# Mutations in a minibinder against a ferritin/DPS domain protein

The target was a ferritin/DPS protein domain-containing protein from Sphingomonadaceae.

Target sequence: MKESIAPAIDPSNQTALEQAKVVAGSLDLIRQQIDYVHWFEAVDVLAHAALIEALTEVDANSVSATIQADAAAAKTLPARWQCSLATLRDANNALRESIAGLTADFAACEDPDIRSRVAGIIIRHEEDQLRRERAFVAPTGFDVFPESLLPLEKVLEIPGQFSIKAERHS

Starting minibinder, 64 residues: MKEKMEKFLEDNPDPEKLNDDDRWKLIMLLPELRAELGNDFTFEEYEEAREFLSEAYEIFLARR

The two are predicted to dock like this:
């Protein structure tokens, strides 16, 4: 589409050329969102559940049974071929609320070893999430550091646990 | 909110050397930044997402 439209425009009309480029970039973004948003939200669900699981492994007494059950239930959603985008988004929103509460609880935790381990886990999780989000909107062409962007399918490969676990090996 | 993040990194140029209190200051700022992003990455929300993601990348991932 982009290639077919651009050669047809009179090069002496720079405004029309610029508008065609904006339209082409917008269509590329919409196509990426249509093709990948379900996958993007599914990876977010797995990442949020993995964070709650990692926090539970550090200190199970600080993570309520309800939060643990919610994470376990949400973790099953990406494998369900009938799972809607709205369902994934609702799960992500609920897990984000639970994570925010856990974050506040661990900030008040008196055990310094637990606080230090949890802080590292959460920071790593947020770094990975930013990489995915930047890749998801990359077709806009507006990222300040485009040479550091990863391909979207690369950051969405499910071993989302892999992104977390692979840094452990180095 | 953006100002808070920029000041934090100005005061702490190496995130790997943060003490626990400074790590928790960073962690408590993350939910605020995320809330500015909203609930979905639709095209209508993309300008805000782009701005926050570019600045968050500068602050977090590039480790300025």
């Amino acid at each position: 589409m982009k290639e077919s439209i651009a050669p047809a425009i009179d090069p002496s009309n720079q405004t029309a050329l610029e508008q065609a480029k904006v339209v082409a970039g917008s269509l590329d973004l919409i196509r990426q969102q249509i093709d990948y948003v379900h996958w993007f939200e599914a990876v977010d669900v797995l990442a949020h559940a993995a964070l709650i699981e990692a926090l539970t492994e550090v200190d199970a007494n600080s993570v309520s049974a309800t939060i643990q059950a919610d994470a376990a239930a949400a973790k099953t959603l990406p494998a369900r071929w009938q799972c809607s985008l709205a369902t994934l988004r609702d799960a992500n929103n609920a897990l984000r609320e639970s994570i925010a509460g856990l974050t506040a609880d661990f900030a008040a935790c008196e055990d310094p070893d637990i606080r230090s381990r949890v802080a590292g886990i959460i920071i790593r999780h947020e770094e990975d999430q930013l990489r995915r989000e930047r890749a998801f909107v990359a077709p806009t062409g507006f990222d300040v550091f485009p040479e550091s962007l990863l391909p979207l399918e690369k950051v969405l490969e499910i071993p989302g646990q892999f992104s977390i676990k692979a840094e452990r090996h180095s | 909110m953006k100002e808070k993040m920029e000041k934090f990194l100005e005061d702490n140029p190496d995130p790997e050397k943060l003490n626990d209190d400074d790590r928790w200051k960073l962690i408590m700022l993350l939910p605020e930044l995320r809330a500015e992003l909203g609930n979905d990455f639709t095209f209508e929300e993309y300008e805000e997402a782009r701005e926050f993601l570019s600045e968050a990348y500068e602050i977090f991932l590039a480790r300025r």

All structures and binding changes were computed from modelled interfaces, and none was measured.

## 1. D40→T/F41→L

Introduced into the starting design, the first baseline, D40→T/F41→L produced no net change in predicted binding. In the binder's loop, F41 had rested against target F40, F136 and V137, whereas the smaller leucine made no lasting contact and the binder shifted. Position 40 stayed unengaged. The aromatic packing appeared dispensable in this variant.

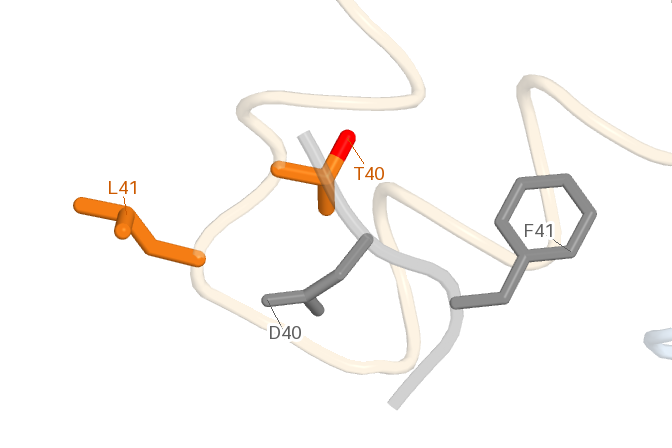
F41→L and D40→T, with the old binder overlaid on the new pose and no target residue near enough to draw; close-ups show old side chains in gray, new ones in orange and target residues in blue. Throughout, dashed lines are the polar contacts of just the one model drawn; the description keeps to bonds found in a majority of the models.

## 2. D21→H/N39→D

The D21→H/N39→D substitutions reduced predicted affinity and were discarded. Binder D21 had formed a salt bridge with target R115, while loop residue N39 only grazed target N93. The variant could not be placed reliably. Removing the charge opposite R115 was a plausible cause, although the mutations were not separated.

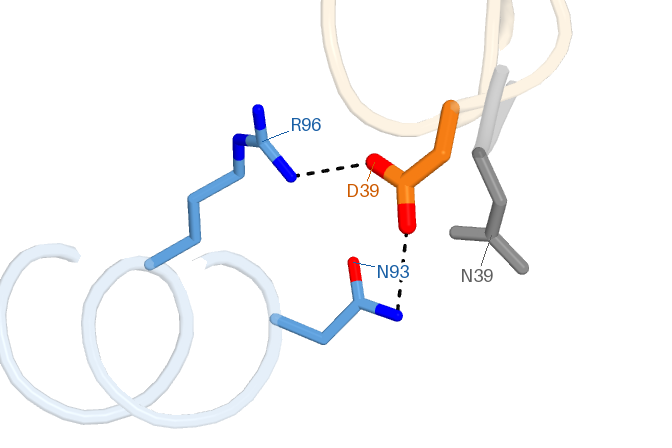
N39→D near target N93 and R96.

## 3. R34→K/L53→K

R34→K/L53→K was predicted to be equivalent to the baseline. In binder helix 2, R34 had paired with target E133. In the shifted pose, K34 paired with target E126 and hydrogen-bonded to Q129. In helix 3, K53 took over the E133 salt bridge, replacing leucine's marginal contact with target L130 and E133. This acidic patch seemed to accept more than one arrangement of positive charge.

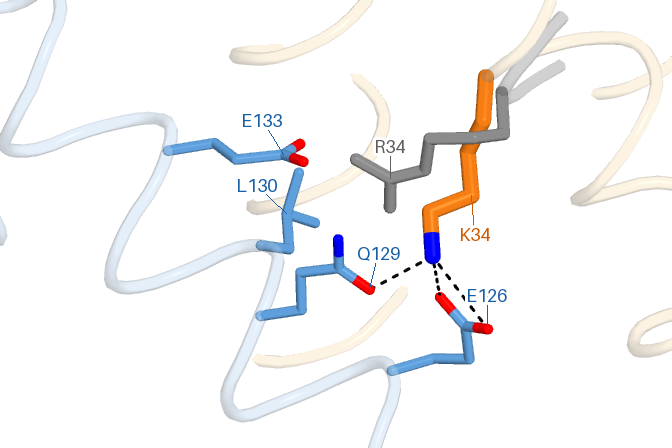
R34→K with target E126, Q129, L130 and E133.

## 4. L30→N

Compared with the baseline, L30→N produced looser predicted binding. Binder L30, in helix 2, had packed against target E126, and no dependable pose emerged with asparagine. Leucine can cover the nonpolar stem of a glutamate, which a shorter, polar amide probably did less well.

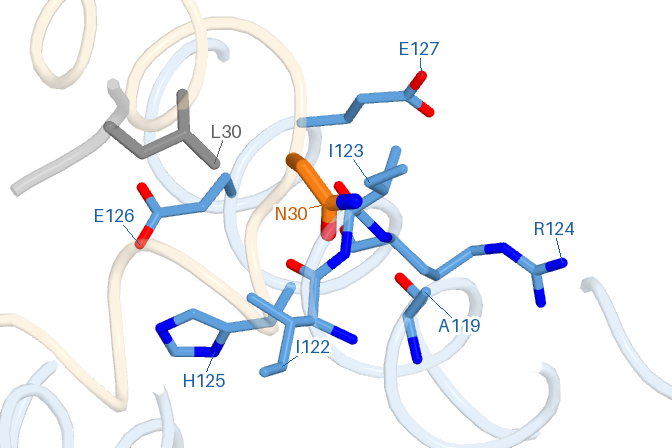
L30→N overlaid on the earlier pose, near target I122, I123 and E126.

## 5. R63→K

Introduced into the baseline, R63→K left predicted binding essentially unchanged. This exchange near the end of binder helix 3 preserved the charge, and neither residue engaged the target consistently. The pose moved and binder F43 met target T140, without evident benefit.

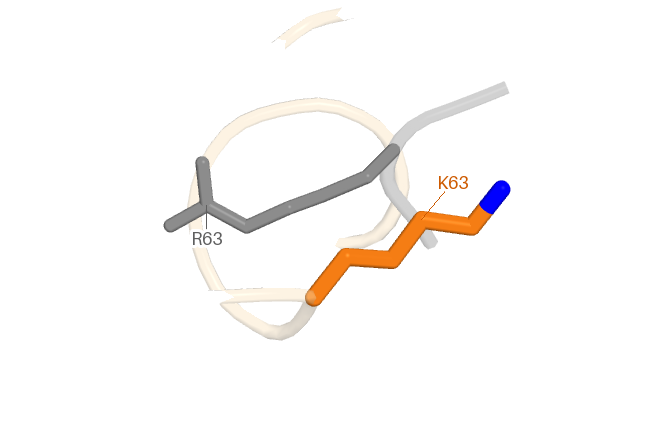
R63→K, with the old binder overlaid on the new pose and no target residue within drawing range.

## 6. D40→G

The D40→G substitution was neutral with respect to predicted affinity. Neither aspartate nor glycine held a contact with the target. Together with variant 1, this suggested that the binder's loop needed no particular side chain here.

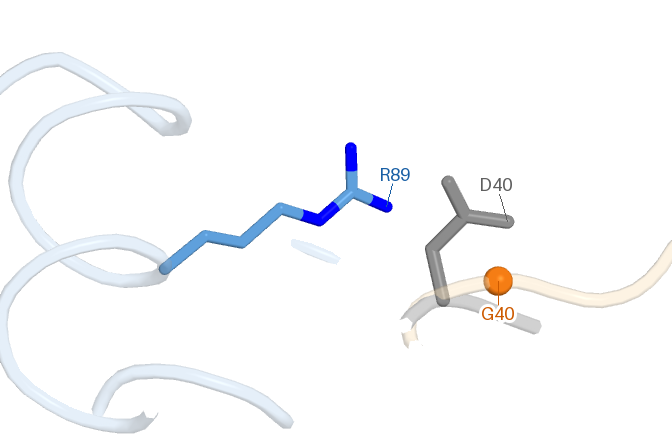
D40→G near target R89.

## 7. N39→D/E58→D

N39→D/E58→D was modelled as equivalent to the baseline. Binder position 39 lost its faint contact with target N93, while the shorter acid at 58, in helix 3, still lay against target F145. Tolerance of N39→D here pointed to D21→H as the likelier liability in variant 2.

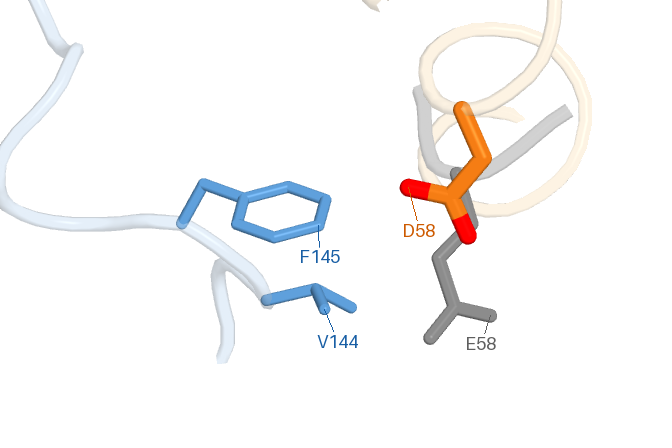
E58→D beside target V144 and F145.

## 8. T42→H/L61→Y

Compared with the baseline, T42→H/L61→Y gave similar predicted binding. Binder loop position 42 made no persistent contact before or after. In helix 3, Y61 reached target I123 and E127, which leucine had not, and binder F43 met target F142. The added packing brought no expected gain.

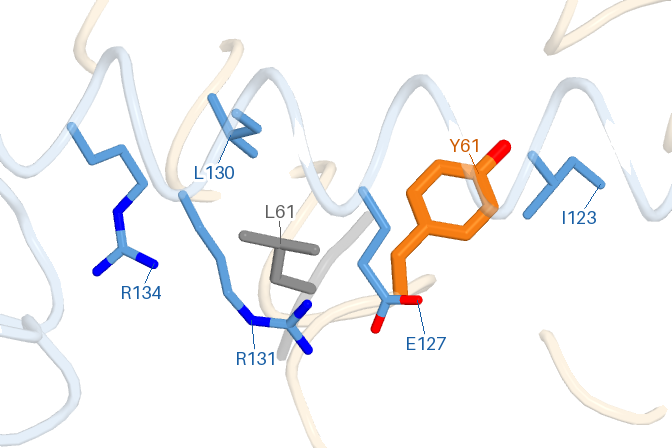
L61→Y with target I123, E127, L130, R131 and R134.

## 9. D20→L/W24→L

Introduced into the baseline, D20→L/W24→L produced no net change in computed binding. In binder helix 2, W24 had spread across target F106, A107, R115, V118, A119 and I122, but leucine retained only A119. Position 20 also lost its slight contact with R115. The contacts did not explain why so much packing could be given up. The starting design remained the baseline.

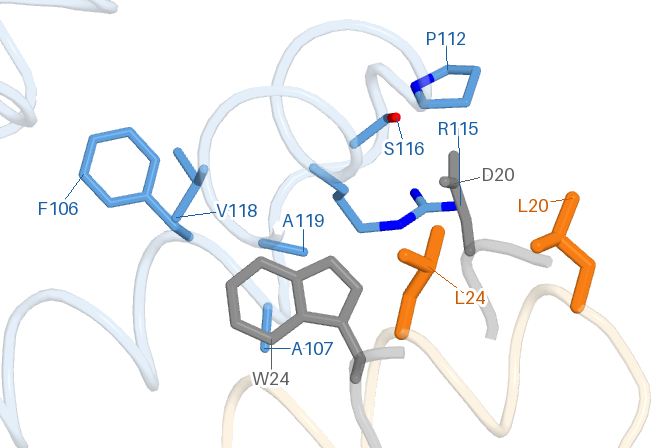
W24→L and D20→L with target F106, A107, R115, V118 and A119.

## 10. A35→V

The A35→V substitution enhanced predicted affinity, and this variant became the baseline. Alanine in binder helix 2 had made no steady contact, whereas valine packed against target R96 and E97. Its additional methyl groups probably closed a gap beside the nonpolar stems of these charged residues.

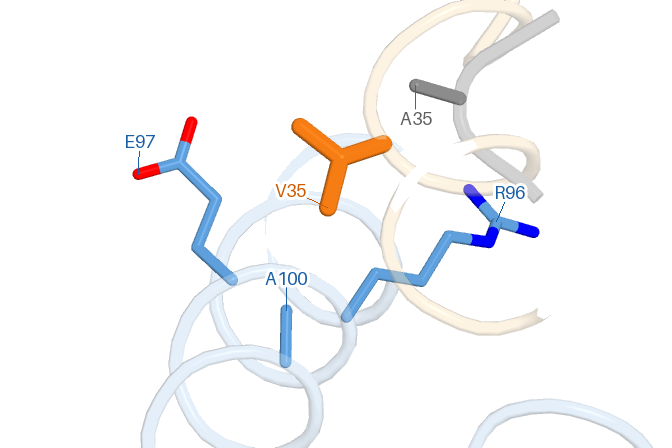
A35→V with target R96, E97 and A100, the old binder overlaid on the new pose.

## 11. Y46→L

Y46→L was predicted to bind more weakly than the new baseline. In binder helix 3, Y46 had both packed against and hydrogen-bonded to target E133. Leucine, which lacks a hydroxyl, lay against target V137 instead, and the pose shifted. Binder N39 traded target R89 for hydrogen bonds to target E41 and R96, while binder R50 and Y57 left target L130 and I123, respectively. The tyrosine may have helped hold helix 3 in position.

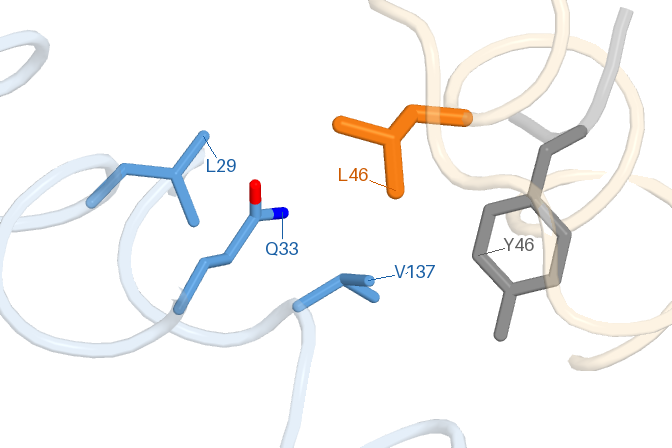
Y46→L with target L29, Q33 and V137, the old binder overlaid on the new pose.

## 12. R34→H

Compared with the baseline, R34→H gave looser modelled binding. Binder R34 had formed salt bridges with target E126 and E133 and lain along Q129; the histidine variant had no reliable placement. Histidine is shorter and mostly uncharged at neutral pH. Given the tolerance of lysine in variant 3, the site probably favored a long, positive side chain.

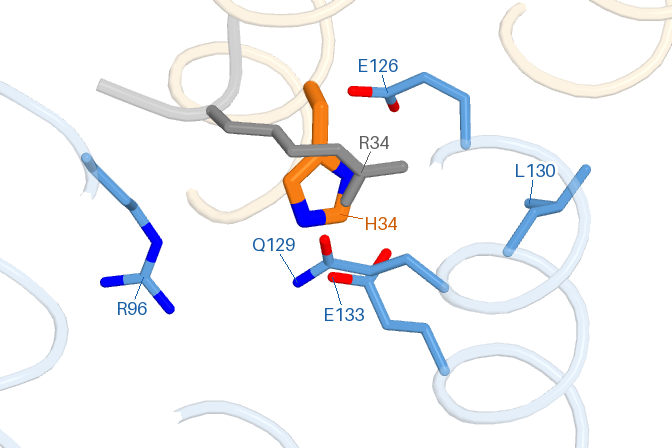
R34→H with target R96, E126, Q129, L130 and E133.

## 13. Y46→K

Introduced into the baseline, Y46→K produced a loss in predicted binding. Although lysine could in principle pair with target E133, it replaced the tyrosine's hydrogen bond and packing with no stable contact. As the pose moved, binder R50 left target L130 and binder E58 met target F145. With variant 11, this suggested that neither hydrophobicity nor positive charge alone could stand in for the ring and hydroxyl.

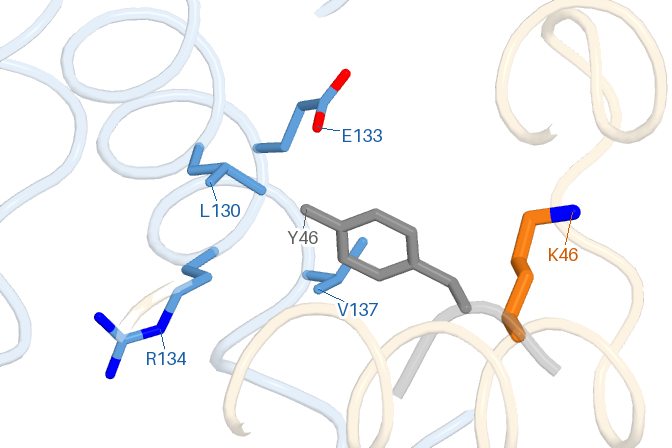
Y46→K near target L130, E133, R134 and V137.

## 14. M28→E/R34→H

The M28→E/R34→H substitutions reduced expected affinity, leaving the baseline in place. In binder helix 2, M28 had covered target T103, A104 and A107, while glutamate reached only A107. Binder H34 stayed against target Q129 but offered E126 and E133 hydrogen bonds in place of salt bridges.

In the shifted pose, binder N39, R50 and Y57 lost their packing against the target. New contacts from the binder's F41 backbone to target Q33, and from binder E58 to target F145, did not compensate. Variant 12 suggested that R34→H could account for the decline.

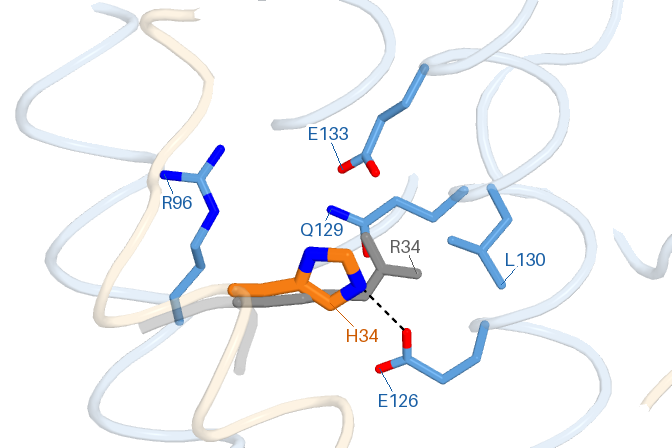
R34→H in the double mutant, with target R96, E126, Q129, L130 and E133.

## 15. M28→E/I59→K

M28→E/I59→K was predicted to be much stronger than the baseline and replaced it. Binder E28 kept methionine's packing against target A104 and A107 but lost T103. Position 59, in binder helix 3, engaged the target as neither isoleucine nor lysine. Elsewhere, binder F41, T42 and E51 gained packing against target E133, V137 and L130, respectively.

The mutated residues' own contacts did not explain the large gain, which may have reflected better seating of the loop and helix 3. Neither mutation was tested alone, so neither could be credited.

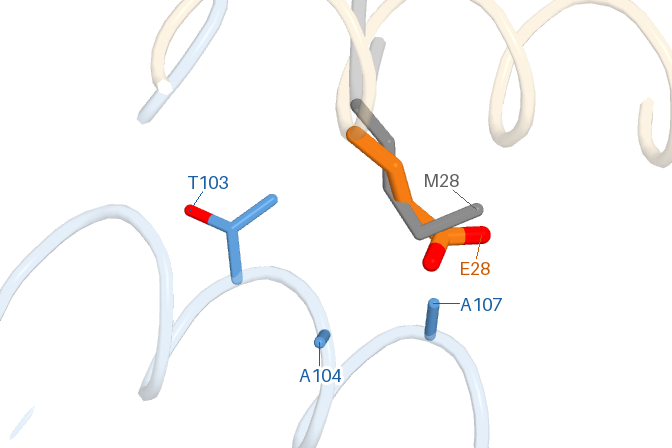
M28→E with target T103, A104 and A107.

## 16. E55→I

Compared with the baseline, E55→I produced far looser predicted binding and was discarded. In binder helix 3, E55 had no steady target contact, and isoleucine only brushed target V144 and F145. The pose shifted, and binder R34 and Y57 gained packing against target E133 and E127. However, binder T42 left target V137, and binder E47 lost its salt bridge and packing with target R134. The cost was probably indirect, arising from the repositioning of the binder.

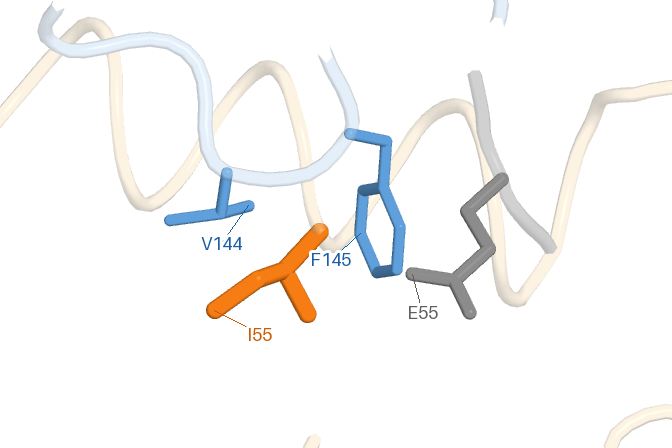
E55→I near target V144 and F145, the old binder overlaid on the new pose.

## Final design and target preferences

The best design was variant 15, carrying M28→E/A35→V/I59→K. It had a confidently modelled interface and far stronger predicted binding than the start.

Final sequence: MKEKMEKFLEDNPDPEKLNDDDRWKLIELLPELRVELGNDFTFEEYEEAREFLSEAYEKFLARR

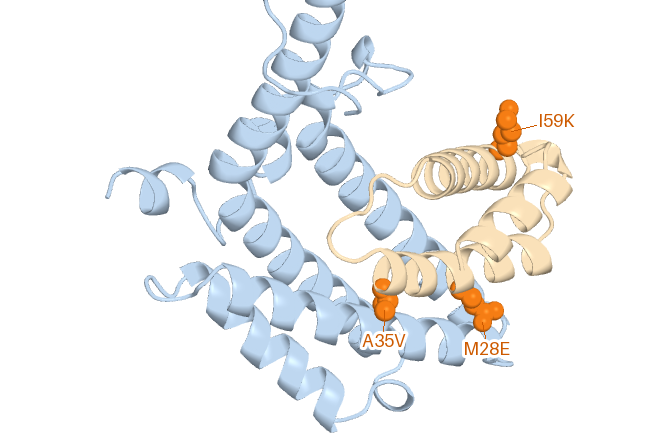
The whole final complex, with the target in pale blue, the binder in pale orange and side chains differing from the start as orange spheres.

In binder helix 2, the predictions favored valine at 35 against target R96 and E97, leucine at 30 against target E126, and a long, positive residue at 34 for target E133 or E126. An acid near target R115, supplied by binder D21 initially and D20 finally, also appeared useful. Binder W24 and I27 covered the nonpolar surface around target A119 and I122, although leucine at 24 was tolerated in a double mutant.

In helix 3, the final model paired binder E47 and E51 with target R134, binder R50 with target E133, and binder E58 with target R124, while binder L53 and Y57 covered target I123. Most of these pairings were not tested directly. The predictions favored E28 and K59 as a pair, and retention of Y46 and E55, though neither of the latter showed a steady contact in the final model.

The predictions argued against asparagine at binder position 30, histidine at 34 and possibly 21, leucine or lysine at 46, and isoleucine at 55.